Target, a Ni/Fe hydrogenase from Pseudomonadota, possibly one domain of it: MNIPTLPAPTLIIGYGNPSRGDDALGPGLLEEIARLLPQHPEWGAIELLTDFQLQIEFVLDLAGRQRIVFVDAAASGAGPFAFTPLAASRENTAATHALTPDALLTVFCNHYGCAPPLSFLLAIRGHDFELGAPLSDAARHNLQAARDMLGRWLTQTSPTLSQAAYA
Starting antibody, heavy-chain then light-chain variable domain: VH: EVQLQQSGAELVRPGALVKLSCKASGFTFTDLSMHWVKQRPEQGLEWIGWIYASNGLTIYDPRFRGKASITADTSSNTAYLQLSSLTSEDAAVYYCATQDFSDGKLSNYWGQGTTLTVSA VL: DIQMTQSPSSLFASLGGKVTITCKASQDVINYLAWFQHKPGKGPRLLIHYSSKLLPGIPSRFSGSGSGRDYSFSISNLEPEDIATYYCLQFLNGLTFGGGTKLEIK

The predicted pose of the binder on its target:
Amino acid sequence: MNIPTLPAPTLIIGYGNPSRGDDALGPGLLEEIARLLPQHPEWGAIELLTDFQLQIEFVLDLAGRQRIVFVDAAASGAGPFAFTPLAASRENTAATHALTPDALLTVFCNHYGCAPPLSFLLAIRGHDFELGAPLSDAARHNLQAARDMLGRWLTQTSPTLSQAAYA
Amino acid sequence: EVQLQQSGAELVRPGALVKLSCKASGFTFTDLSMHWVKQRPEQGLEWIGWIYASNGLTIYDPRFRGKASITADTSSNTAYLQLSSLTSEDAAVYYCATQDFSDGKLSNYWGQGTTLTVSA
Amino acid sequence: DIQMTQSPSSLFASLGGKVTITCKASQDVINYLAWFQHKPGKGPRLLIHYSSKLLPGIPSRFSGSGSGRDYSFSISNLEPEDIATYYCLQFLNGLTFGGGTKLEIK
Repeated sequence: MNIPTLPAPTLIIGYGNPSRGDDALGPGLLEEIARLLPQHPEWGAIELLTDFQLQIEFVLDLAGRQRIVFVDAAASGAGPFAFTPLAASRENTAATHALTPDALLTVFCNHYGCAPPLSFLLAIRGHDFELGAPLSDAARHNLQAARDMLGRWLTQTSPTLSQAAYA
Repeated sequence: EVQLQQSGAELVRPGALVKLSCKASGFTFTDLSMHWVKQRPEQGLEWIGWIYASNGLTIYDPRFRGKASITADTSSNTAYLQLSSLTSEDAAVYYCATQDFSDGKLSNYWGQGTTLTVSA
Repeated sequence: DIQMTQSPSSLFASLGGKVTITCKASQDVINYLAWFQHKPGKGPRLLIHYSSKLLPGIPSRFSGSGSGRDYSFSISNLEPEDIATYYCLQFLNGLTFGGGTKLEIK
């Protein structure tokens, strides 16, 4: 018999193809966070989802969250990673074939009739995306930097510390 | 102007199958989620299921699995509710509904309802 | 499944008065709760979304509040047009309507 439970206040979704070198950065970061979770009860409850790419069905996983982090590899850009706020995109101009986080947030808005939970994209800089390649040394360094930043962010913005402000 | 226009009343025999329609106008149909709702006087409103028109993803209330089938045809901007193995408990008014959230404002739309009567 | 218990099942009230309807969820629904008005011969009308957010065009005499498992809906300064059946709806996991409250004005 299933006992009803609240969704974890924090949802982290990491996506990418682990068989394509540095495209494993999204799932790779989540693996690192999973290993750290027992040591960080102050982060509150966290749910981790991984997939090769974002799926439209994930719209159902977004409901009830206080914060959401999407984790992906970036093929270009300065620095080891970028961590940026996201908003729903009404253009739905993903004329591209891959579902983007901002497009997923738009689906959420129409399905649930409300603003999405506070959302961020953590884009980790990758360098080698060849099929069958392991994570490059540069990408491993960038992953560690992103993991350390995300850990600090999770500590500083913990739902147990900031929950009173959410309306 | 956004409208949901439902098909007309149906009278059907027990054990038969019926397909109800809901045509959306004034919408970008491929972006909408369409809900179906059953209304009986003694039972109130019951949610049947939901479809995302773009890819056909459907979710059903467990009580309607095996009874209801929801589909969408993007070429005609029409969602369908199919009910099988009809009994007197299926006699009801059926509504389609959708919504749009933009610029911080929610708009919620309902069809006029389709009355389904099941003969003795 | 999230179950919704709506009380009372029917109400009588006077013009200009105030009524309050409650819904209790079987689990916390985190404000993913809406209130609908339903009149015979018409489709339901969404009044309040996300526990307390009034839809555009709905009079301010309608209000909603609550959190967790316990939610309330009130109508003040009752008017004859408010005769209807009112439903709560949870939409956190699946969708579940409350049993409804039939409002009559005497």

Everything said here about structures and binding is calculated by computer; none of it has been measured at the bench. Residues are numbered sequentially along each chain shown.

Where does the antibody sit? In the starting model, the heavy chain covers target helix residues Ile56, Leu60 and Val107 to His111, and the light chain covers loop residues Pro4, Leu6, Pro7, Ala63 and Gly64. Both chains reach target Tyr112 and Gly113. The surface is largely nonpolar, with exposed backbone that can hydrogen-bond and a positive charge at target Arg90.

What happens when heavy-chain D100N and light-chain Y32P are made together? The mutant ranks far lower, so the starting design remains the current lead. Heavy-chain Asp100 forms a salt bridge with target Arg90. Light-chain Tyr32 packs against target Ala63, Gly64 and Tyr112, and its side chain hydrogen-bonds to the Gly64 backbone. The mutant has no reliable modelled placement. Probably the losses add up: Asn has no charge, and Pro has neither ring nor hydroxyl.

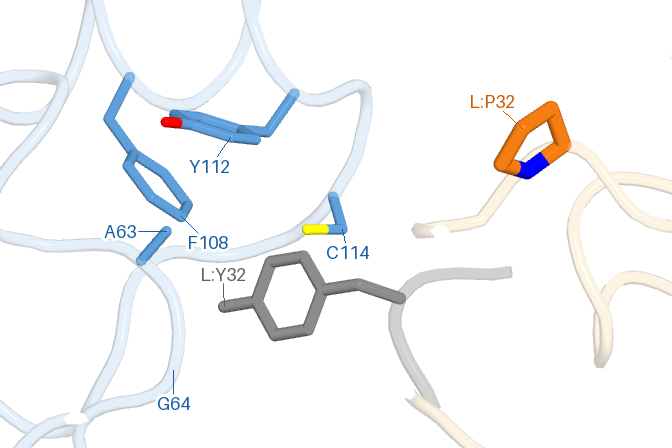
Close-up of light-chain Y32P laid onto the earlier pose, with the old side chain gray, the new one orange and target residues Ala63, Gly64, Phe108, Tyr112 and Cys114 blue. Throughout, dashed lines are the polar contacts of just the one model drawn; a bond that most other predictions lack is treated as absent in the text.

And heavy-chain I59L with heavy-chain L106P? This mutant ranks lower, and the lead is unchanged. Heavy-chain Ile59 packs on target Leu60, and heavy-chain Leu106 on target Gly113; their replacements make only marginal contact. Both new residues are still nonpolar, so the likelier problem is fit rather than polarity.

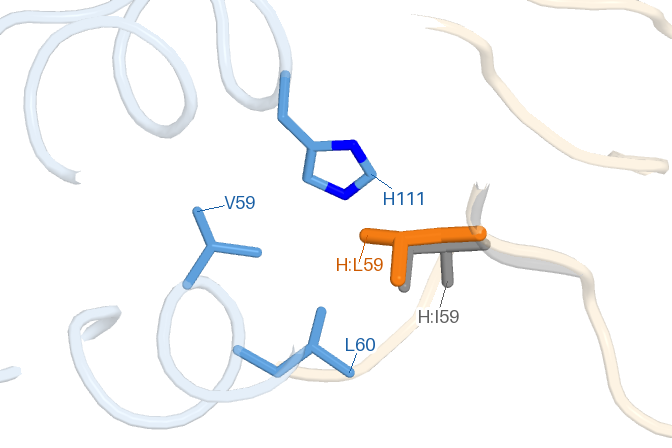
Close-up of heavy-chain I59L, the old binder laid onto the new pose, with target residues Val59, Leu60 and His111.

How does the lead respond to heavy-chain D31N plus heavy-chain L57F? It ranks higher, and this mutant becomes the current lead. Heavy-chain Leu57 touches only target Ile56, whereas Phe57 also covers target Glu57 and Leu60. Residue 31 stays at the edge of target Asn110 either way. The Asp100 salt bridge with target Arg90 disappears, yet the modelled interface improves. The larger aromatic surface at position 57 may explain the gain, though D31N is not tested apart from it.

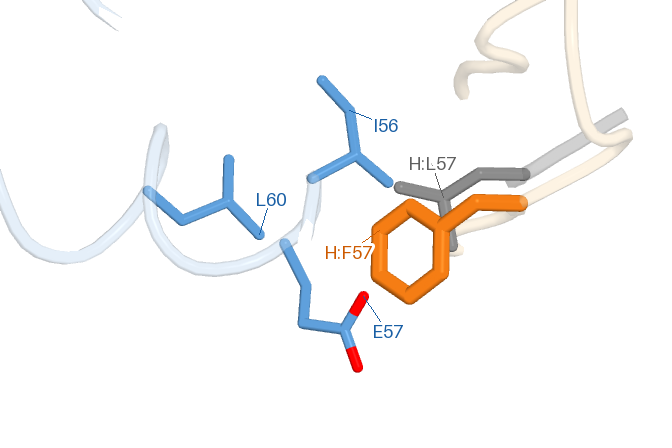
Close-up of heavy-chain L57F with target residues Ile56, Glu57 and Leu60.

Next, what do heavy-chain Y52I and heavy-chain F101M do? The mutant ranks far lower and is not kept. Heavy-chain Tyr52 packs on target Ile56 and Val107. Heavy-chain Phe101 fills a patch formed by target Cys109, Gly113, Cys114 and Ala115, while its backbone hydrogen-bonds to target Asn110. With both rings gone, the model finds no dependable pose, which suggests that aliphatic side chains cannot replace this pair of aromatics.

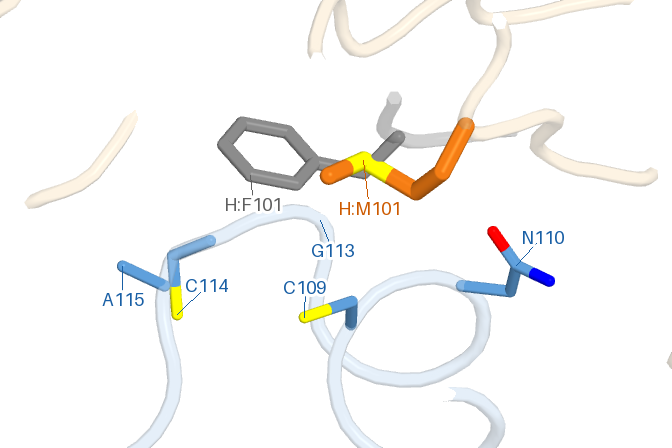
Close-up of heavy-chain F101M laid onto the earlier pose, with target residues Cys109, Asn110, Gly113, Cys114 and Ala115.

Does combining heavy-chain N55S with light-chain Q27Y change the ranking? Yes: the mutant ranks higher and becomes the current lead. Residue 55 grazes target Ile56 before and after, and residue 27 packs on target Pro4 in both cases. The binder as a whole shifts, however. Heavy-chain Trp50 and Tyr52 now pack on target Asn110, and heavy-chain Phe57 reaches target Val59, at the cost of Tyr52's contact with target Ile56 and Phe101's backbone hydrogen bond. An aromatic ring beside a proline is a plausible benefit, but the contacts do not show which mutation matters.

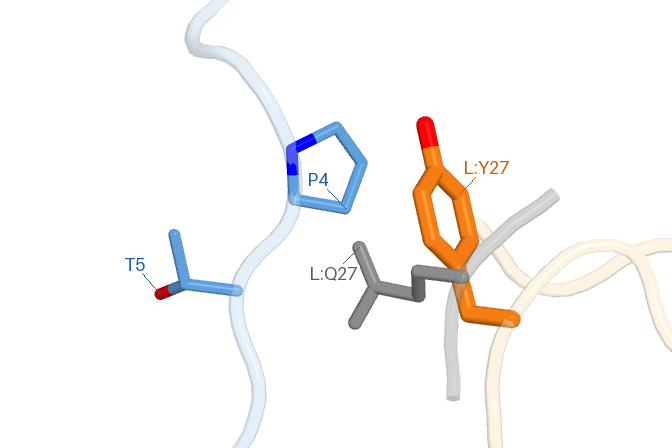
Close-up of light-chain Q27Y with target residues Pro4 and Thr5.

Would two tryptophans, light-chain Y50W and light-chain F91W, suit the target? This mutant ranks far lower, leaving the lead in place. Both tryptophans do pack on target Cys114, and Trp91 keeps its hold on target Tyr112. Elsewhere, heavy-chain Gln99 loses its hydrogen bond to the Asn110 backbone, light-chain Ile30 leaves target Pro7, and light-chain Tyr32 leaves target Tyr112. The added bulk probably disturbs neighbors that were already well placed.

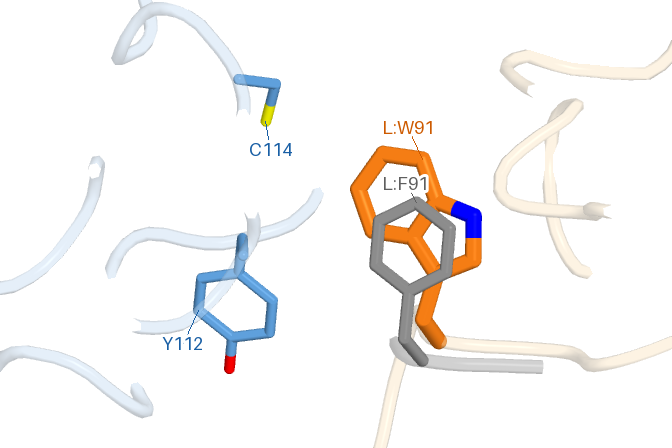
Close-up of light-chain F91W with target residues Tyr112 and Cys114.

What if heavy-chain W50G and heavy-chain F57M are introduced? The modelled interface deteriorates badly, and the mutant is dropped. In the lead, heavy-chain Trp50 packs on target Asn110 and His111, and heavy-chain Phe57 on target Ile56, Glu57 and Val59. The mutant has no trustworthy pose. Glycine has no side chain to cover the surface, which probably contributes.

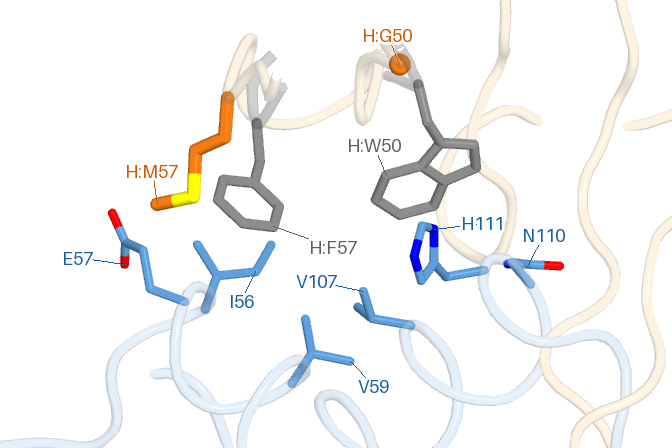
Close-up of heavy-chain W50G and F57M laid onto the earlier pose, with target residues Ile56, Glu57, Val59, Val107, Asn110 and His111.

How does heavy-chain F57M fare beside light-chain Y27L? Again the mutant ranks far lower, and the lead stands. Met57 keeps target Ile56 and Glu57 but loses Val59, while Leu27 hardly meets target Pro4. The pose moves, and heavy-chain Trp50 and Tyr52 both come away from target Asn110. Losing two aromatic rings is a reasonable explanation, with the blame shared.

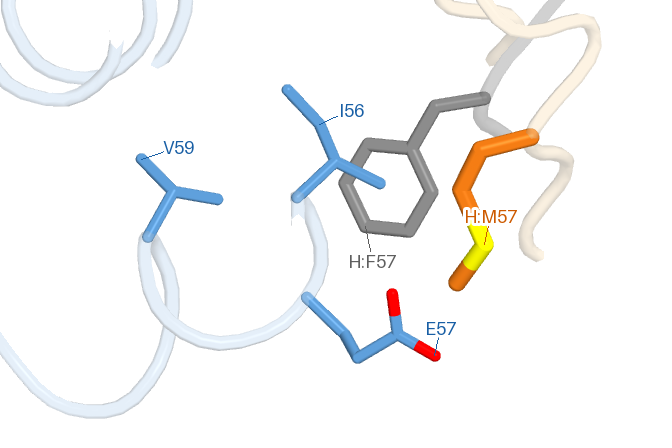
Close-up of heavy-chain F57M with target residues Ile56, Glu57 and Val59.

And heavy-chain H35L together with light-chain Y27N? Far lower in rank, this mutant is also set aside. Heavy-chain His35 makes only slight contact with target His111, and Leu35 makes none that lasts. Light-chain Asn27 leaves target Pro4 and brushes target Thr96 and His97 instead. The pose shifts, costing Trp50 and Tyr52 their packing on target Asn110 and Phe57 its packing on target Val59. A small polar side chain is probably a poor partner for proline.

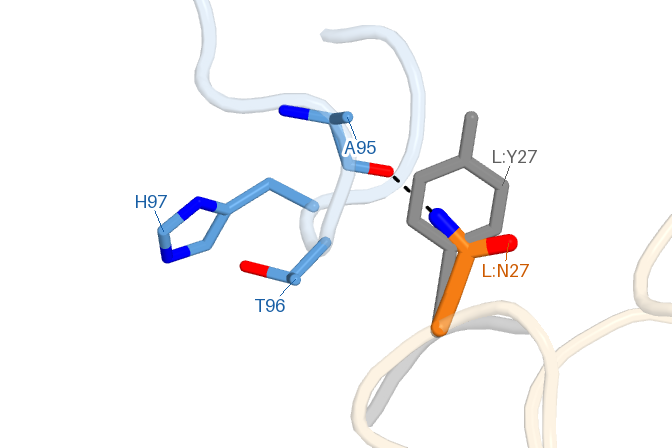
Close-up of light-chain Y27N, the old binder laid onto the new pose, with target residues Ala95, Thr96 and His97.

What follows from heavy-chain Q99L and light-chain L92V? The mutant ranks far lower, and the lead holds. The side chain of heavy-chain Gln99 hydrogen-bonds to the backbone of target Asn110 and His111, and light-chain Leu92 packs on target Ala63. No pose of the mutant can be relied on. Leucine's side chain cannot hydrogen-bond, a likely part of the cause.

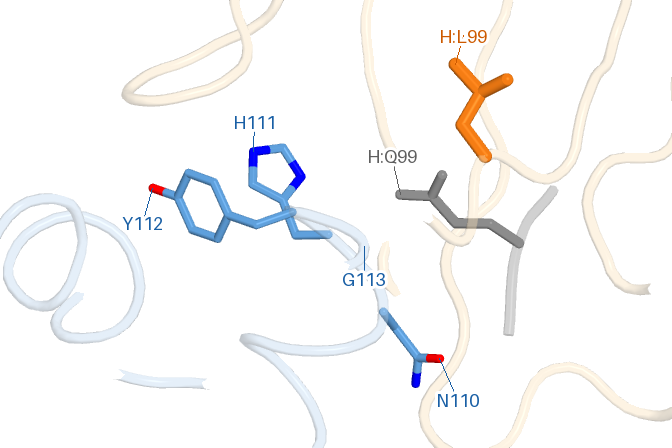
Close-up of heavy-chain Q99L laid onto the earlier pose, with target residues Asn110, His111, Tyr112 and Gly113.

Do light-chain D28N and light-chain Y50M make a difference? Hardly any: the mutant ranks level with the lead, which is retained. Residue 28 packs on target Leu6 as Asp or Asn, and Met50 gains packing on target Cys114 that Tyr50 barely has. The negative charge at position 28 therefore seems to matter little, although opposing effects could cancel.

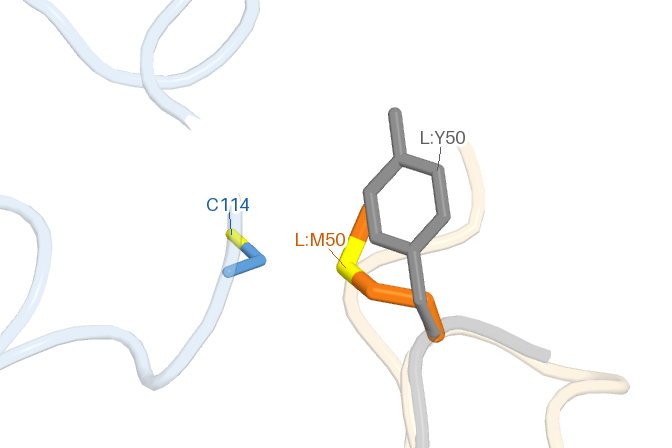
Close-up of light-chain Y50M with target residue Cys114.

Can light-chain Y32M be tolerated alongside heavy-chain S33G? The mutant ranks far lower and is not carried forward. Residue 33 merely skims target Asn110 before and after. Met32 keeps target Tyr112 but loses Ala63, Gly64 and the hydrogen bond to the Gly64 backbone. Contacts from heavy-chain Trp50 and Phe57 and light-chain Ile30 also thin out. Methionine has no hydroxyl to preserve that bond, which probably hurts.

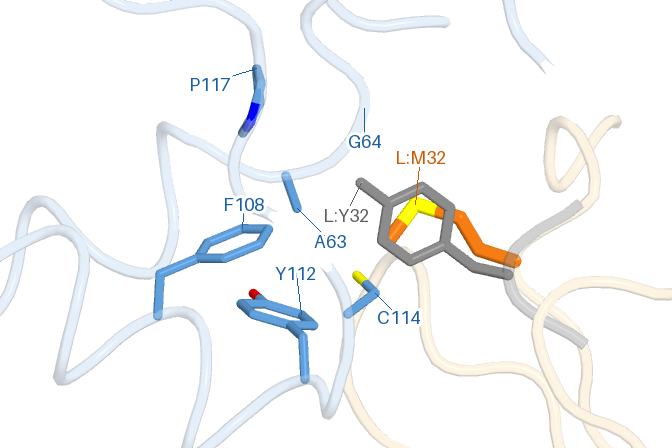
Close-up of light-chain Y32M with target residues Ala63, Gly64, Phe108, Tyr112, Cys114 and Pro117.

Is light-chain Y32V, paired with heavy-chain S33T, any different? No, it too ranks far lower, and the lead remains. This time the model yields no convincing pose at all. Valine is smaller than tyrosine and lacks its ring and hydroxyl, so the same contacts are probably at stake.

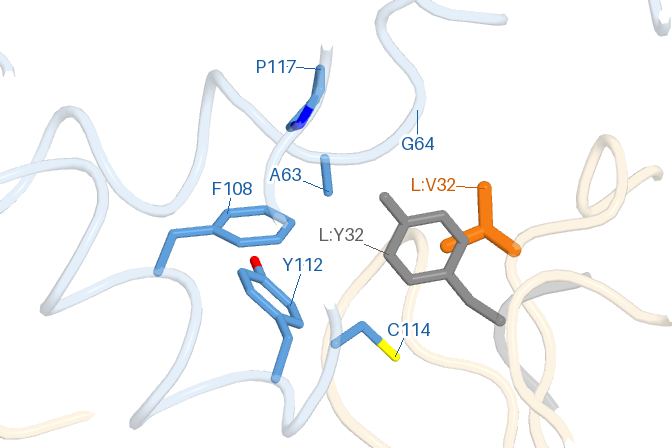
Close-up of light-chain Y32V laid out with target residues Ala63, Gly64, Phe108, Tyr112, Cys114 and Pro117.

What do heavy-chain W50N and light-chain F91Y bring? A far lower rank, so the lead is kept. Heavy-chain Trp50 packs on target Asn110 and His111, and light-chain Phe91 on target Tyr112; the mutant's pose is too uncertain to show what replaces them. Asparagine offers much less surface than tryptophan, a probable factor, while the part played by Tyr91 is unclear.

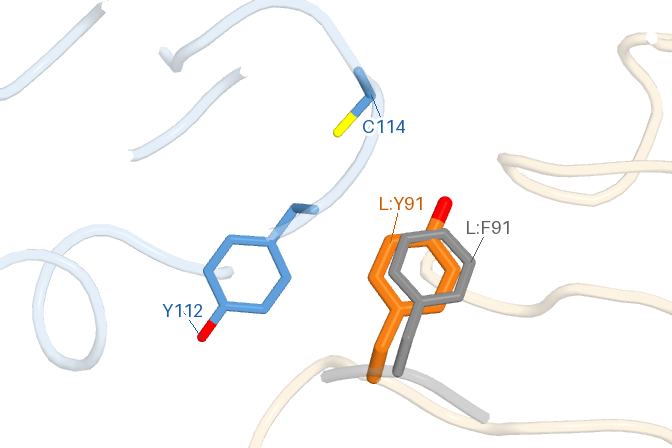
Close-up of light-chain F91Y with target residues Tyr112 and Cys114.

Which design is best overall? It is the one carrying heavy-chain D31N, L57F and N55S with light-chain Q27Y. It ranks far higher than the start, and its predicted interface is confident. In the final model, the backbone of heavy-chain Asn31 also hydrogen-bonds to target Asn110.

Best design, heavy-chain then light-chain variable domain: VH: EVQLQQSGAELVRPGALVKLSCKASGFTFTNLSMHWVKQRPEQGLEWIGWIYASSGFTIYDPRFRGKASITADTSSNTAYLQLSSLTSEDAAVYYCATQDFSDGKLSNYWGQGTTLTVSA VL: DIQMTQSPSSLFASLGGKVTITCKASYDVINYLAWFQHKPGKGPRLLIHYSSKLLPGIPSRFSGSGSGRDYSFSISNLEPEDIATYYCLQFLNGLTFGGGTKLEIK

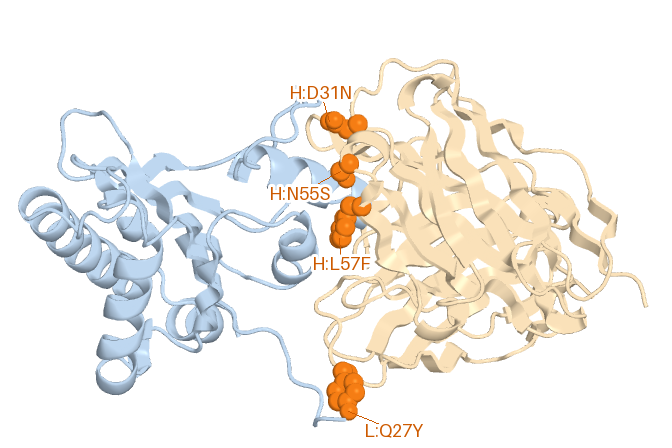
The whole final complex, with the target pale blue, the binder pale orange and the side chains that differ from the start shown as orange spheres.

What does this target want from a binder? The predictions favor broad aromatic side chains over its nonpolar helical surface: heavy-chain Trp50, Tyr52, Phe57 and Phe101. They also favor light-chain Tyr27 against target Pro4, and light-chain Tyr32, where Pro, Met and Val all accompany large drops. Heavy-chain Gln99 appears to need a side chain that can hydrogen-bond to exposed backbone. Heavy-chain Ile59 and Leu106 seem to want their present nonpolar shapes, and light-chain Phe91 fares badly as either Trp or Tyr. The salt bridge from heavy-chain Asp100 looks dispensable, since the lead improves after losing it, though D100N itself is tested only beside Y32P.

What is best avoided? Small or polar replacements at the aromatic positions, and extra bulk near target Cys114 that disturbs settled neighbors. Because every mutant changes two positions at once, these remain leanings about positions, not proof for any single mutation.